# A helical minibinder for 8-oxo-dGTP diphosphatase

The target is an 8-oxo-dGTP diphosphatase from Thermoactinomycetaceae, a type of enzyme that hydrolyses an oxidized nucleotide before it can enter DNA. The site spans several strands, the adjoining loops and parts of two helices, with hydrophobic side chains in the middle and charged ones around the edge.

Target sequence: MKKPYKIAAKAIIFEGDRVLVLRKSKAERSAKDTHGWDFPGGGLEPSEPLMDALYREVKEETGLQIKVVGPAYIYDDIQDEKHLIIIKFACQNPVGEVKLSAEHDNFYWTELGELDQAPYPEWMKEEIRRAHRIYMQ

The starting binder has 81 residues and meets the site with its second and third helices.

Starting sequence: MEDKEELEKLEKLLEEIIKVLKKAEEKYEKNKKDDKNNYKRIYVKMMYELLKILDKYRDEDEEIVEVIFEVFELLEKIFLK

All structures and outcomes here are computed predictions, and none comes from an assay. Each candidate carries replacements in the binder and is compared with the reference, the best design up to that point.

## The ends of helix 3

The first candidate has aspartate in place of Glu62 and phenylalanine in place of Leu80. It ranks higher than the start and becomes the reference. Glu62 only grazes target Pro4 and Tyr5, whereas the shorter aspartate settles against Tyr5. Phe80 keeps the leucine's contact with target Arg130 but loses Ile134. Either replacement could account for the gain.

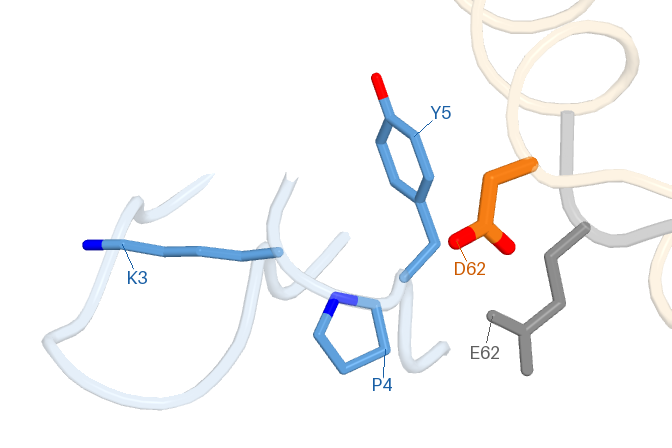
Aspartate in place of Glu62 near target Lys3, Pro4 and Tyr5, with the old side chain gray, the new one orange and target residues blue. Throughout, dashed lines are the polar contacts of just the one model drawn; the text follows the consensus of the predictions, so the two can differ.

Leucine in place of Asp59, in the loop before helix 3, is predicted to impair binding, and the candidate cannot be placed reliably on the target. Asp59 hydrogen-bonds to both the backbone and side chain of target Ser47. A leucine side chain can make neither bond, which probably explains the loss.

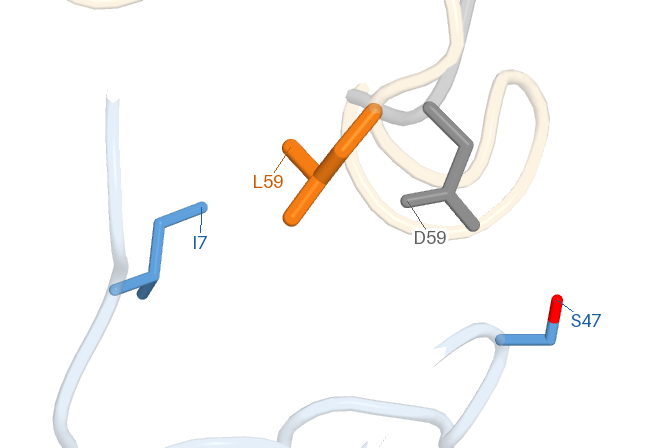
Leucine in place of Asp59, laid onto the earlier design's pose, with target Ile7 and Ser47.

## The central hydrophobic face

With isoleucine in place of Phe69 and threonine in place of Glu76, computed binding goes down and the binder's position becomes uncertain. In the reference, Phe69 covers target Ile74, Tyr75, Asp76 and Ile85, while Glu76 touches Ile74 and forms a salt bridge with target Arg130. The smaller, branched side chains may lack the reach for these contacts.

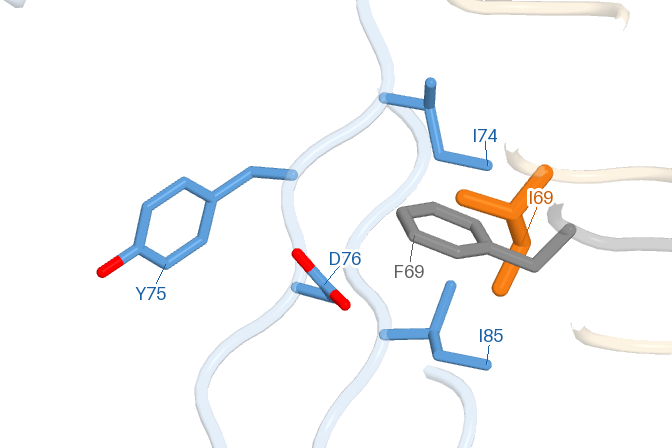
Isoleucine in place of Phe69, with target Ile74, Tyr75, Asp76 and Ile85.

Histidine in place of Leu51, together with aspartate in place of Glu76, also ranks lower and gives no dependable pose. Leu51 nestles among target Pro71, Ile87 and Phe89, a nonpolar setting likely to suit histidine poorly. Aspartate keeps the charge at position 76 but may be too short to reach target Arg130.

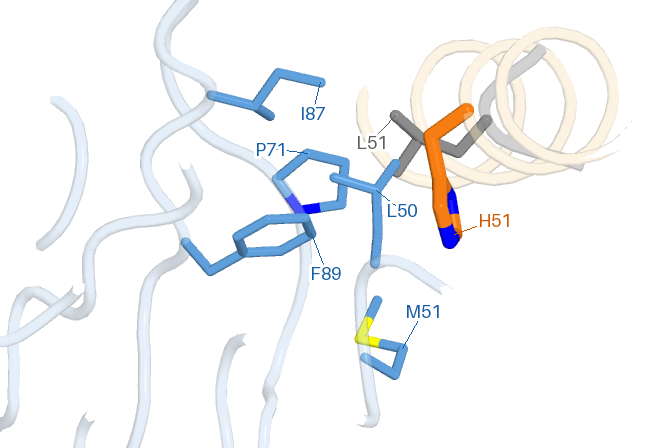
Histidine in place of Leu51, with target Leu50, Met51, Pro71, Ile87 and Phe89.

Valine in place of Leu51 and glutamate in place of Phe72 lower computed binding, again leaving the arrangement unresolved. Valine may underfill the leucine's space, and glutamate puts a charge where a ring lay against target Ile74. The two effects cannot be separated, and the reference keeps both original residues.

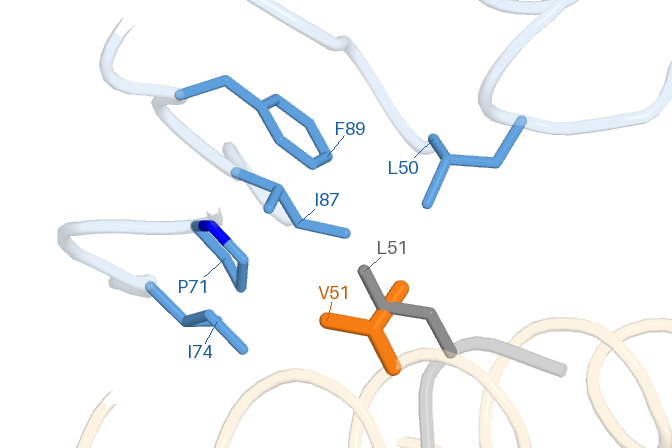
Valine in place of Leu51, with target Leu50, Pro71, Ile74, Ile87 and Phe89.

## Around the target's C-terminal helix

The next candidate has glutamate in place of Lys36 and valine in place of Lys40. Computed binding goes up, and both are carried forward. Lys36 has no lasting target contact, but Glu36 forms a salt bridge with target Arg133. Valine trades the hydrogen bond from Lys40 to the Arg133 backbone for contact with target Ile134 and Gln137. Removing positive charges near an arginine may also help.

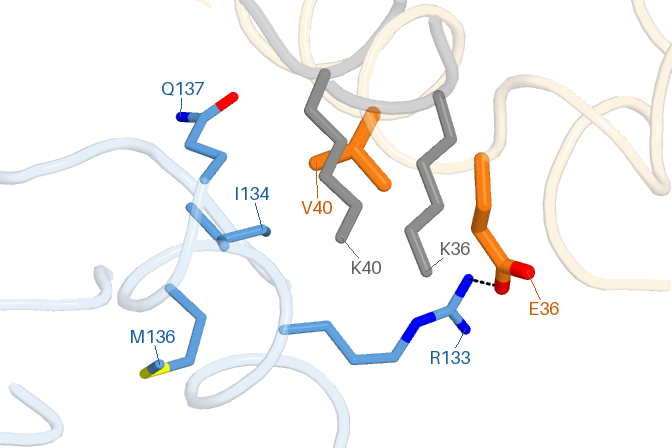
Valine in place of Lys40 and glutamate in place of Lys36, with target Arg133, Ile134, Met136 and Gln137.

Leucine in place of Phe72 and tyrosine in place of Phe79 are predicted to improve binding, giving a new reference. Leucine preserves the contact with target Ile74, and Tyr79 brushes target Arg133, where Phe79 had no steady partner. Binder Glu76 now lies against target Tyr73 and hydrogen-bonds to the Ile74 backbone, while binder Phe80 reaches Arg133. The smaller residue at 72 may let the helix sit closer.

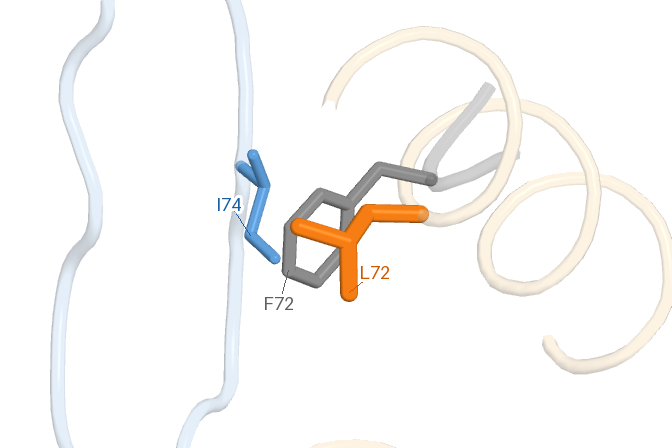
Leucine in place of Phe72, with target Ile74.

Glutamine in place of Glu76, made alone, ranks higher and is kept. It retains the contacts with target Tyr73 and Ile74, including the backbone hydrogen bond, and exchanges the salt bridge to target Arg130 for a hydrogen bond and close contact. A neutral amide of the same length is plausibly easier to bury than a carboxylate. Together with the threonine and aspartate candidates, this suggests that reach matters more here than charge.

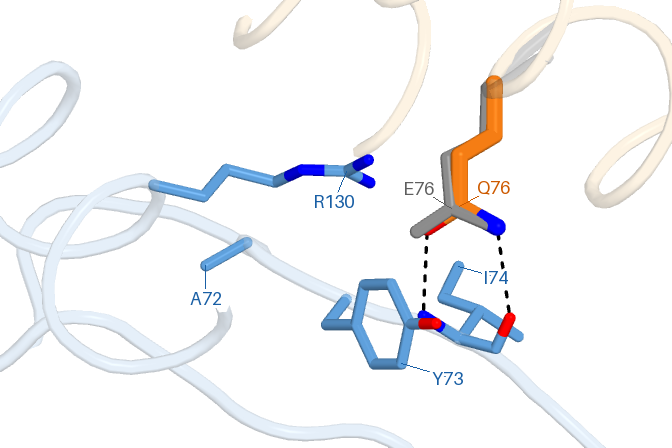
Glutamine in place of Glu76, with target Ala72, Tyr73, Ile74 and Arg130.

## Helix 2, its loop and the neighbouring helices

With phenylalanine in place of Tyr48 and tyrosine in place of Arg58, computed binding goes down, so the reference stands. Tyr48 touches target Met51 and Pro71, while phenylalanine spreads over target Val68, Val69, Gly70 and Pro71. Tyr58 keeps the arginine's contacts with target Ile7 and Leu44 but lacks its hydrogen bond to the target Glu48 backbone. Binder Asp59 also loses its bond to the side chain of target Ser47. These polar losses may outweigh the added contact.

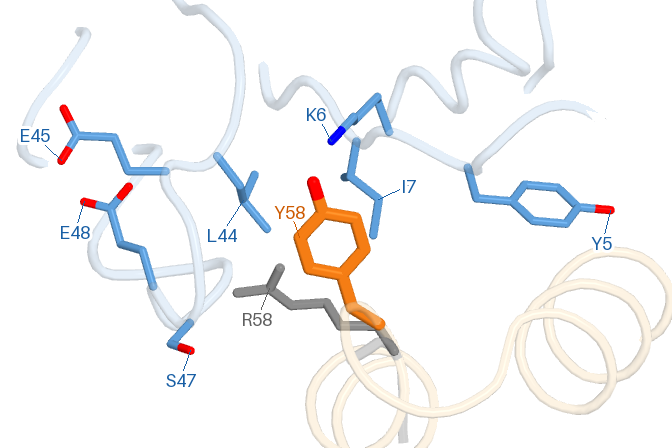
Tyrosine in place of Arg58, with target Tyr5, Lys6, Ile7, Leu44, Glu45, Ser47 and Glu48.

Another candidate combines tyrosine in place of Arg58, isoleucine in place of Glu73 and alanine in place of Leu75. It ranks higher, and all three enter the reference. Tyr58 again gives up the backbone bond, but now touches target Lys6 as well as Ile7 and Leu44. Glu73 sits near the like charge of target Asp76, whereas isoleucine removes that repulsion and meets target Ile74. This is a plausible source of the gain, though it is not tested alone. Position 75 has no regular target contact either way.

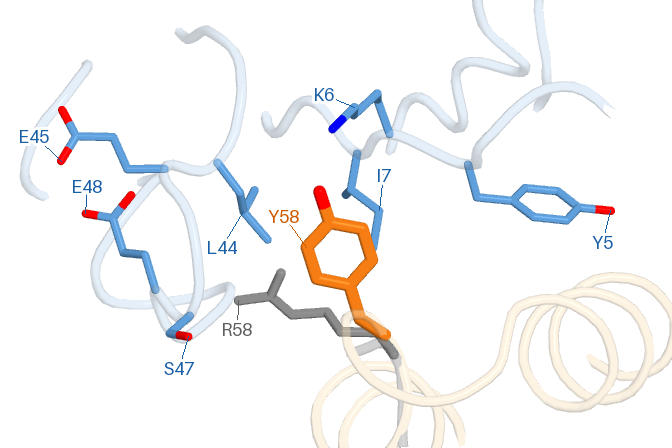
Tyrosine in place of Arg58, with target Tyr5, Lys6, Ile7, Leu44, Glu45, Ser47 and Glu48.

Valine in place of Ile17, leucine in place of Val44 and glutamine in place of Met47 send computed binding sharply down. Position 17 lies outside the interface, and Gln47 meets target Pro71 as methionine does. Leu44 adds target Gly70 to the valine's contact with Ile134, but binder Val40 loses Ile134 and binder Arg41 loses target Gln137. The bulkier leucine may be wedging this end of the helix away.

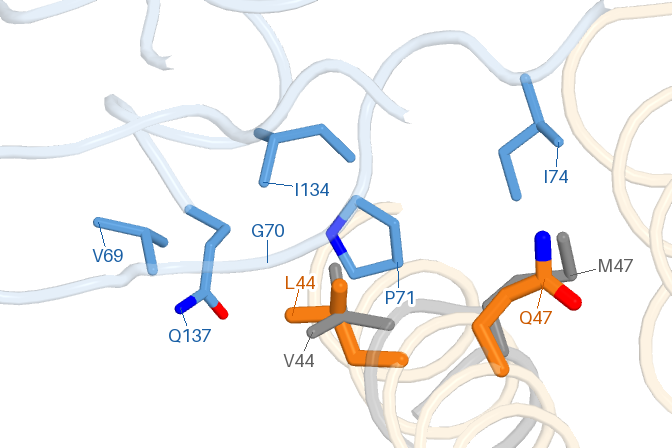
Leucine in place of Val44 and glutamine in place of Met47, with target Val69, Gly70, Pro71, Ile74, Ile134 and Gln137.

Aspartate in place of Asn31 with glutamine in place of Met47 is predicted to impair binding. Position 31 makes no stable target contact, Gln47 still touches target Pro71, and the backbone of binder Phe80 even gains a hydrogen bond to target Arg130. The contacts do not explain the decline, although a polar amide may suit the proline's surface less well than methionine.

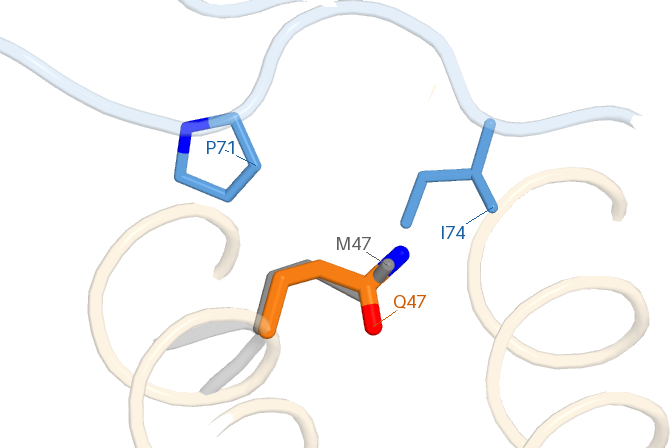
Glutamine in place of Met47, with target Pro71 and Ile74.

A candidate with alanine in place of Leu10, leucine in place of Val44 and methionine in place of Leu72 ranks far lower. Position 10 is away from the target, and Met72 retains target Ile74. Leu44 touches target Gly70, Ile134 and Gln137, and new hydrogen bonds appear elsewhere. However, binder Arg41 again loses Gln137, and binder Leu51 loses target Leu50 and Ile87. Both large drops so far involve leucine at 44, which suggests crowding without proving it.

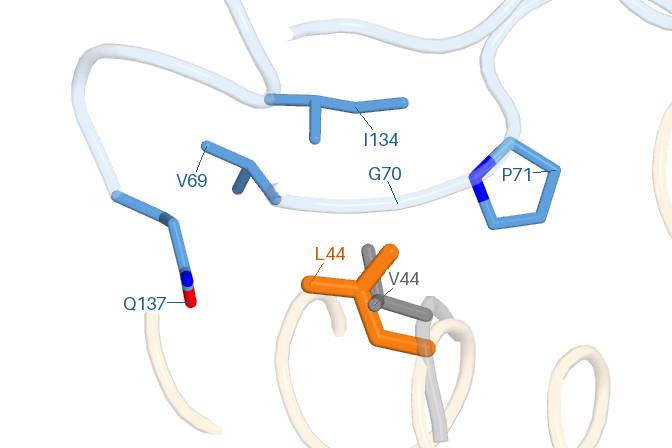
Leucine in place of Val44, with target Val69, Gly70, Pro71, Ile134 and Gln137.

Computed binding goes down with valine in place of Ile17 and lysine in place of Val40. The restored lysine touches target Ile134 and hydrogen-bonds to the backbones of Ile134 and Met136, but lacks the valine's contact with Gln137. The salt bridge between binder Glu36 and target Arg133 also disappears, perhaps costing more than the new bonds supply. Position 17 has no target partner but could affect the binder's fold.

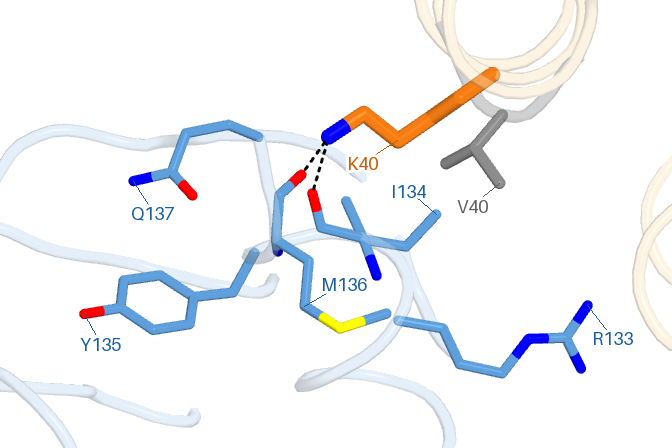
Lysine in place of Val40, with target Arg133, Ile134, Tyr135, Met136 and Gln137.

Arginine in place of both Tyr48 and Leu54 is predicted to impair binding greatly, and the binder shifts on the target. Arg48 hydrogen-bonds to the backbone of target Val69 but abandons the ring's contacts with Gly70 and Pro71. Arg54 only skims target Ile7, against which the leucine rests, and binder Tyr58 loses Ile7 too. Long, charged side chains seem ill suited to these largely nonpolar surfaces.

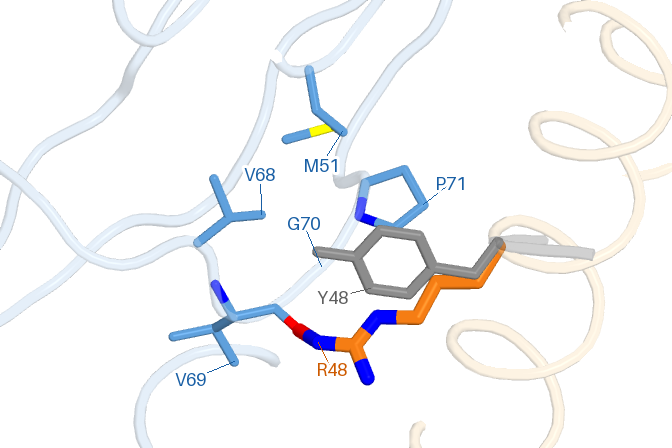
Arginine in place of Tyr48, with target Met51, Val68, Val69, Gly70 and Pro71.

Phenylalanine in place of Tyr48 and leucine in place of Ile64 raise computed binding, and both are retained. Tyr48 touches target Gly70 and Pro71, while Phe48 also reaches Met51, Val68 and Val69, perhaps fitting deeper without the hydroxyl. Position 64 has no persistent target contact, though nearby binder Asp62 gains a hydrogen bond to the backbone of target Tyr5. Phe48 and Tyr58 now coexist despite ranking lower as a pair earlier, so their value appears to depend on the surrounding sequence.

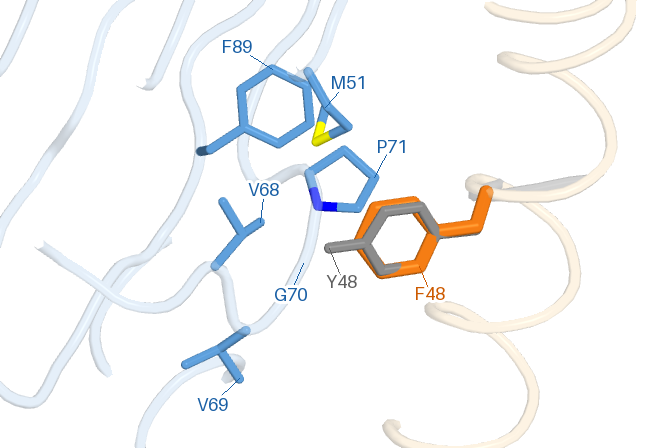
Phenylalanine in place of Tyr48, with target Met51, Val68, Val69, Gly70, Pro71 and Phe89.

With aspartate in place of Glu36 and lysine in place of Phe69, the candidate ranks lower. The shorter acid loses the salt bridge to target Arg133. Lys69 forms one with target Asp76 and keeps Ile85, but gives up the ring's contacts with target Ile74 and Tyr75. Binder Glu70 also comes near the like charge of Asp76. The new ion pair apparently does not repay these costs.

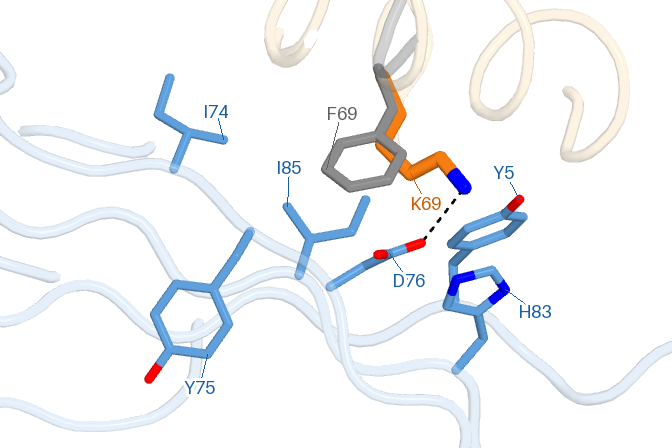
Lysine in place of Phe69, with target Tyr5, Ile74, Tyr75, Asp76, His83 and Ile85.

## The interface as a whole

The best design is the reference that gained Phe48 and Leu64. It ranks far higher than the start, and its interface is predicted with confidence.

Final sequence: MEDKEELEKLEKLLEEIIKVLKKAEEKYEKNKKDDENNYVRIYVKMMFELLKILDKYYDEDDELVEVIFEVLILAQKIYFK

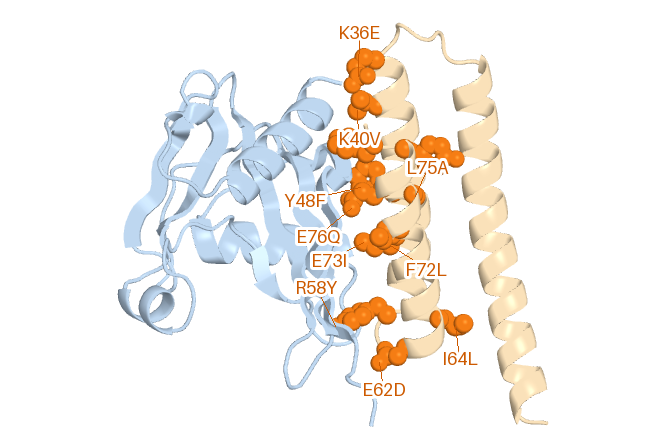
The final complex, with the target pale blue, the binder pale orange and side chains that differ from the start as orange spheres.

The predictions favor a hydrophobic centre. On helix 2, binder Met47, Phe48 and Leu51 surround target Pro71, while Leu54 and the loop residue Tyr58 cover target Ile7. On helix 3, binder Phe69, Leu72 and Ile73 gather around target Ile74. Compact valines at binder positions 40 and 44 appear to suit the surface by target Ile134.

Around this centre, the predictions favor polar side chains of suitable length. Binder Glu36 reaches target Arg133, and neutral Gln76 bonds to the backbone of target Ile74. Binder Asp55, Asp59 and Asp62 bond to the backbones of target Leu50, Ser47 and Tyr5, respectively.

They disfavor leucine at binder position 59 and, less certainly because these replacements come in combinations, extra bulk at 44, shorter side chains at 36, 51, 69 or 76, and an acid near target Asp76. Above all, they weigh against polar or charged residues on the hydrophobic face, even when those residues offer a new hydrogen bond or salt bridge.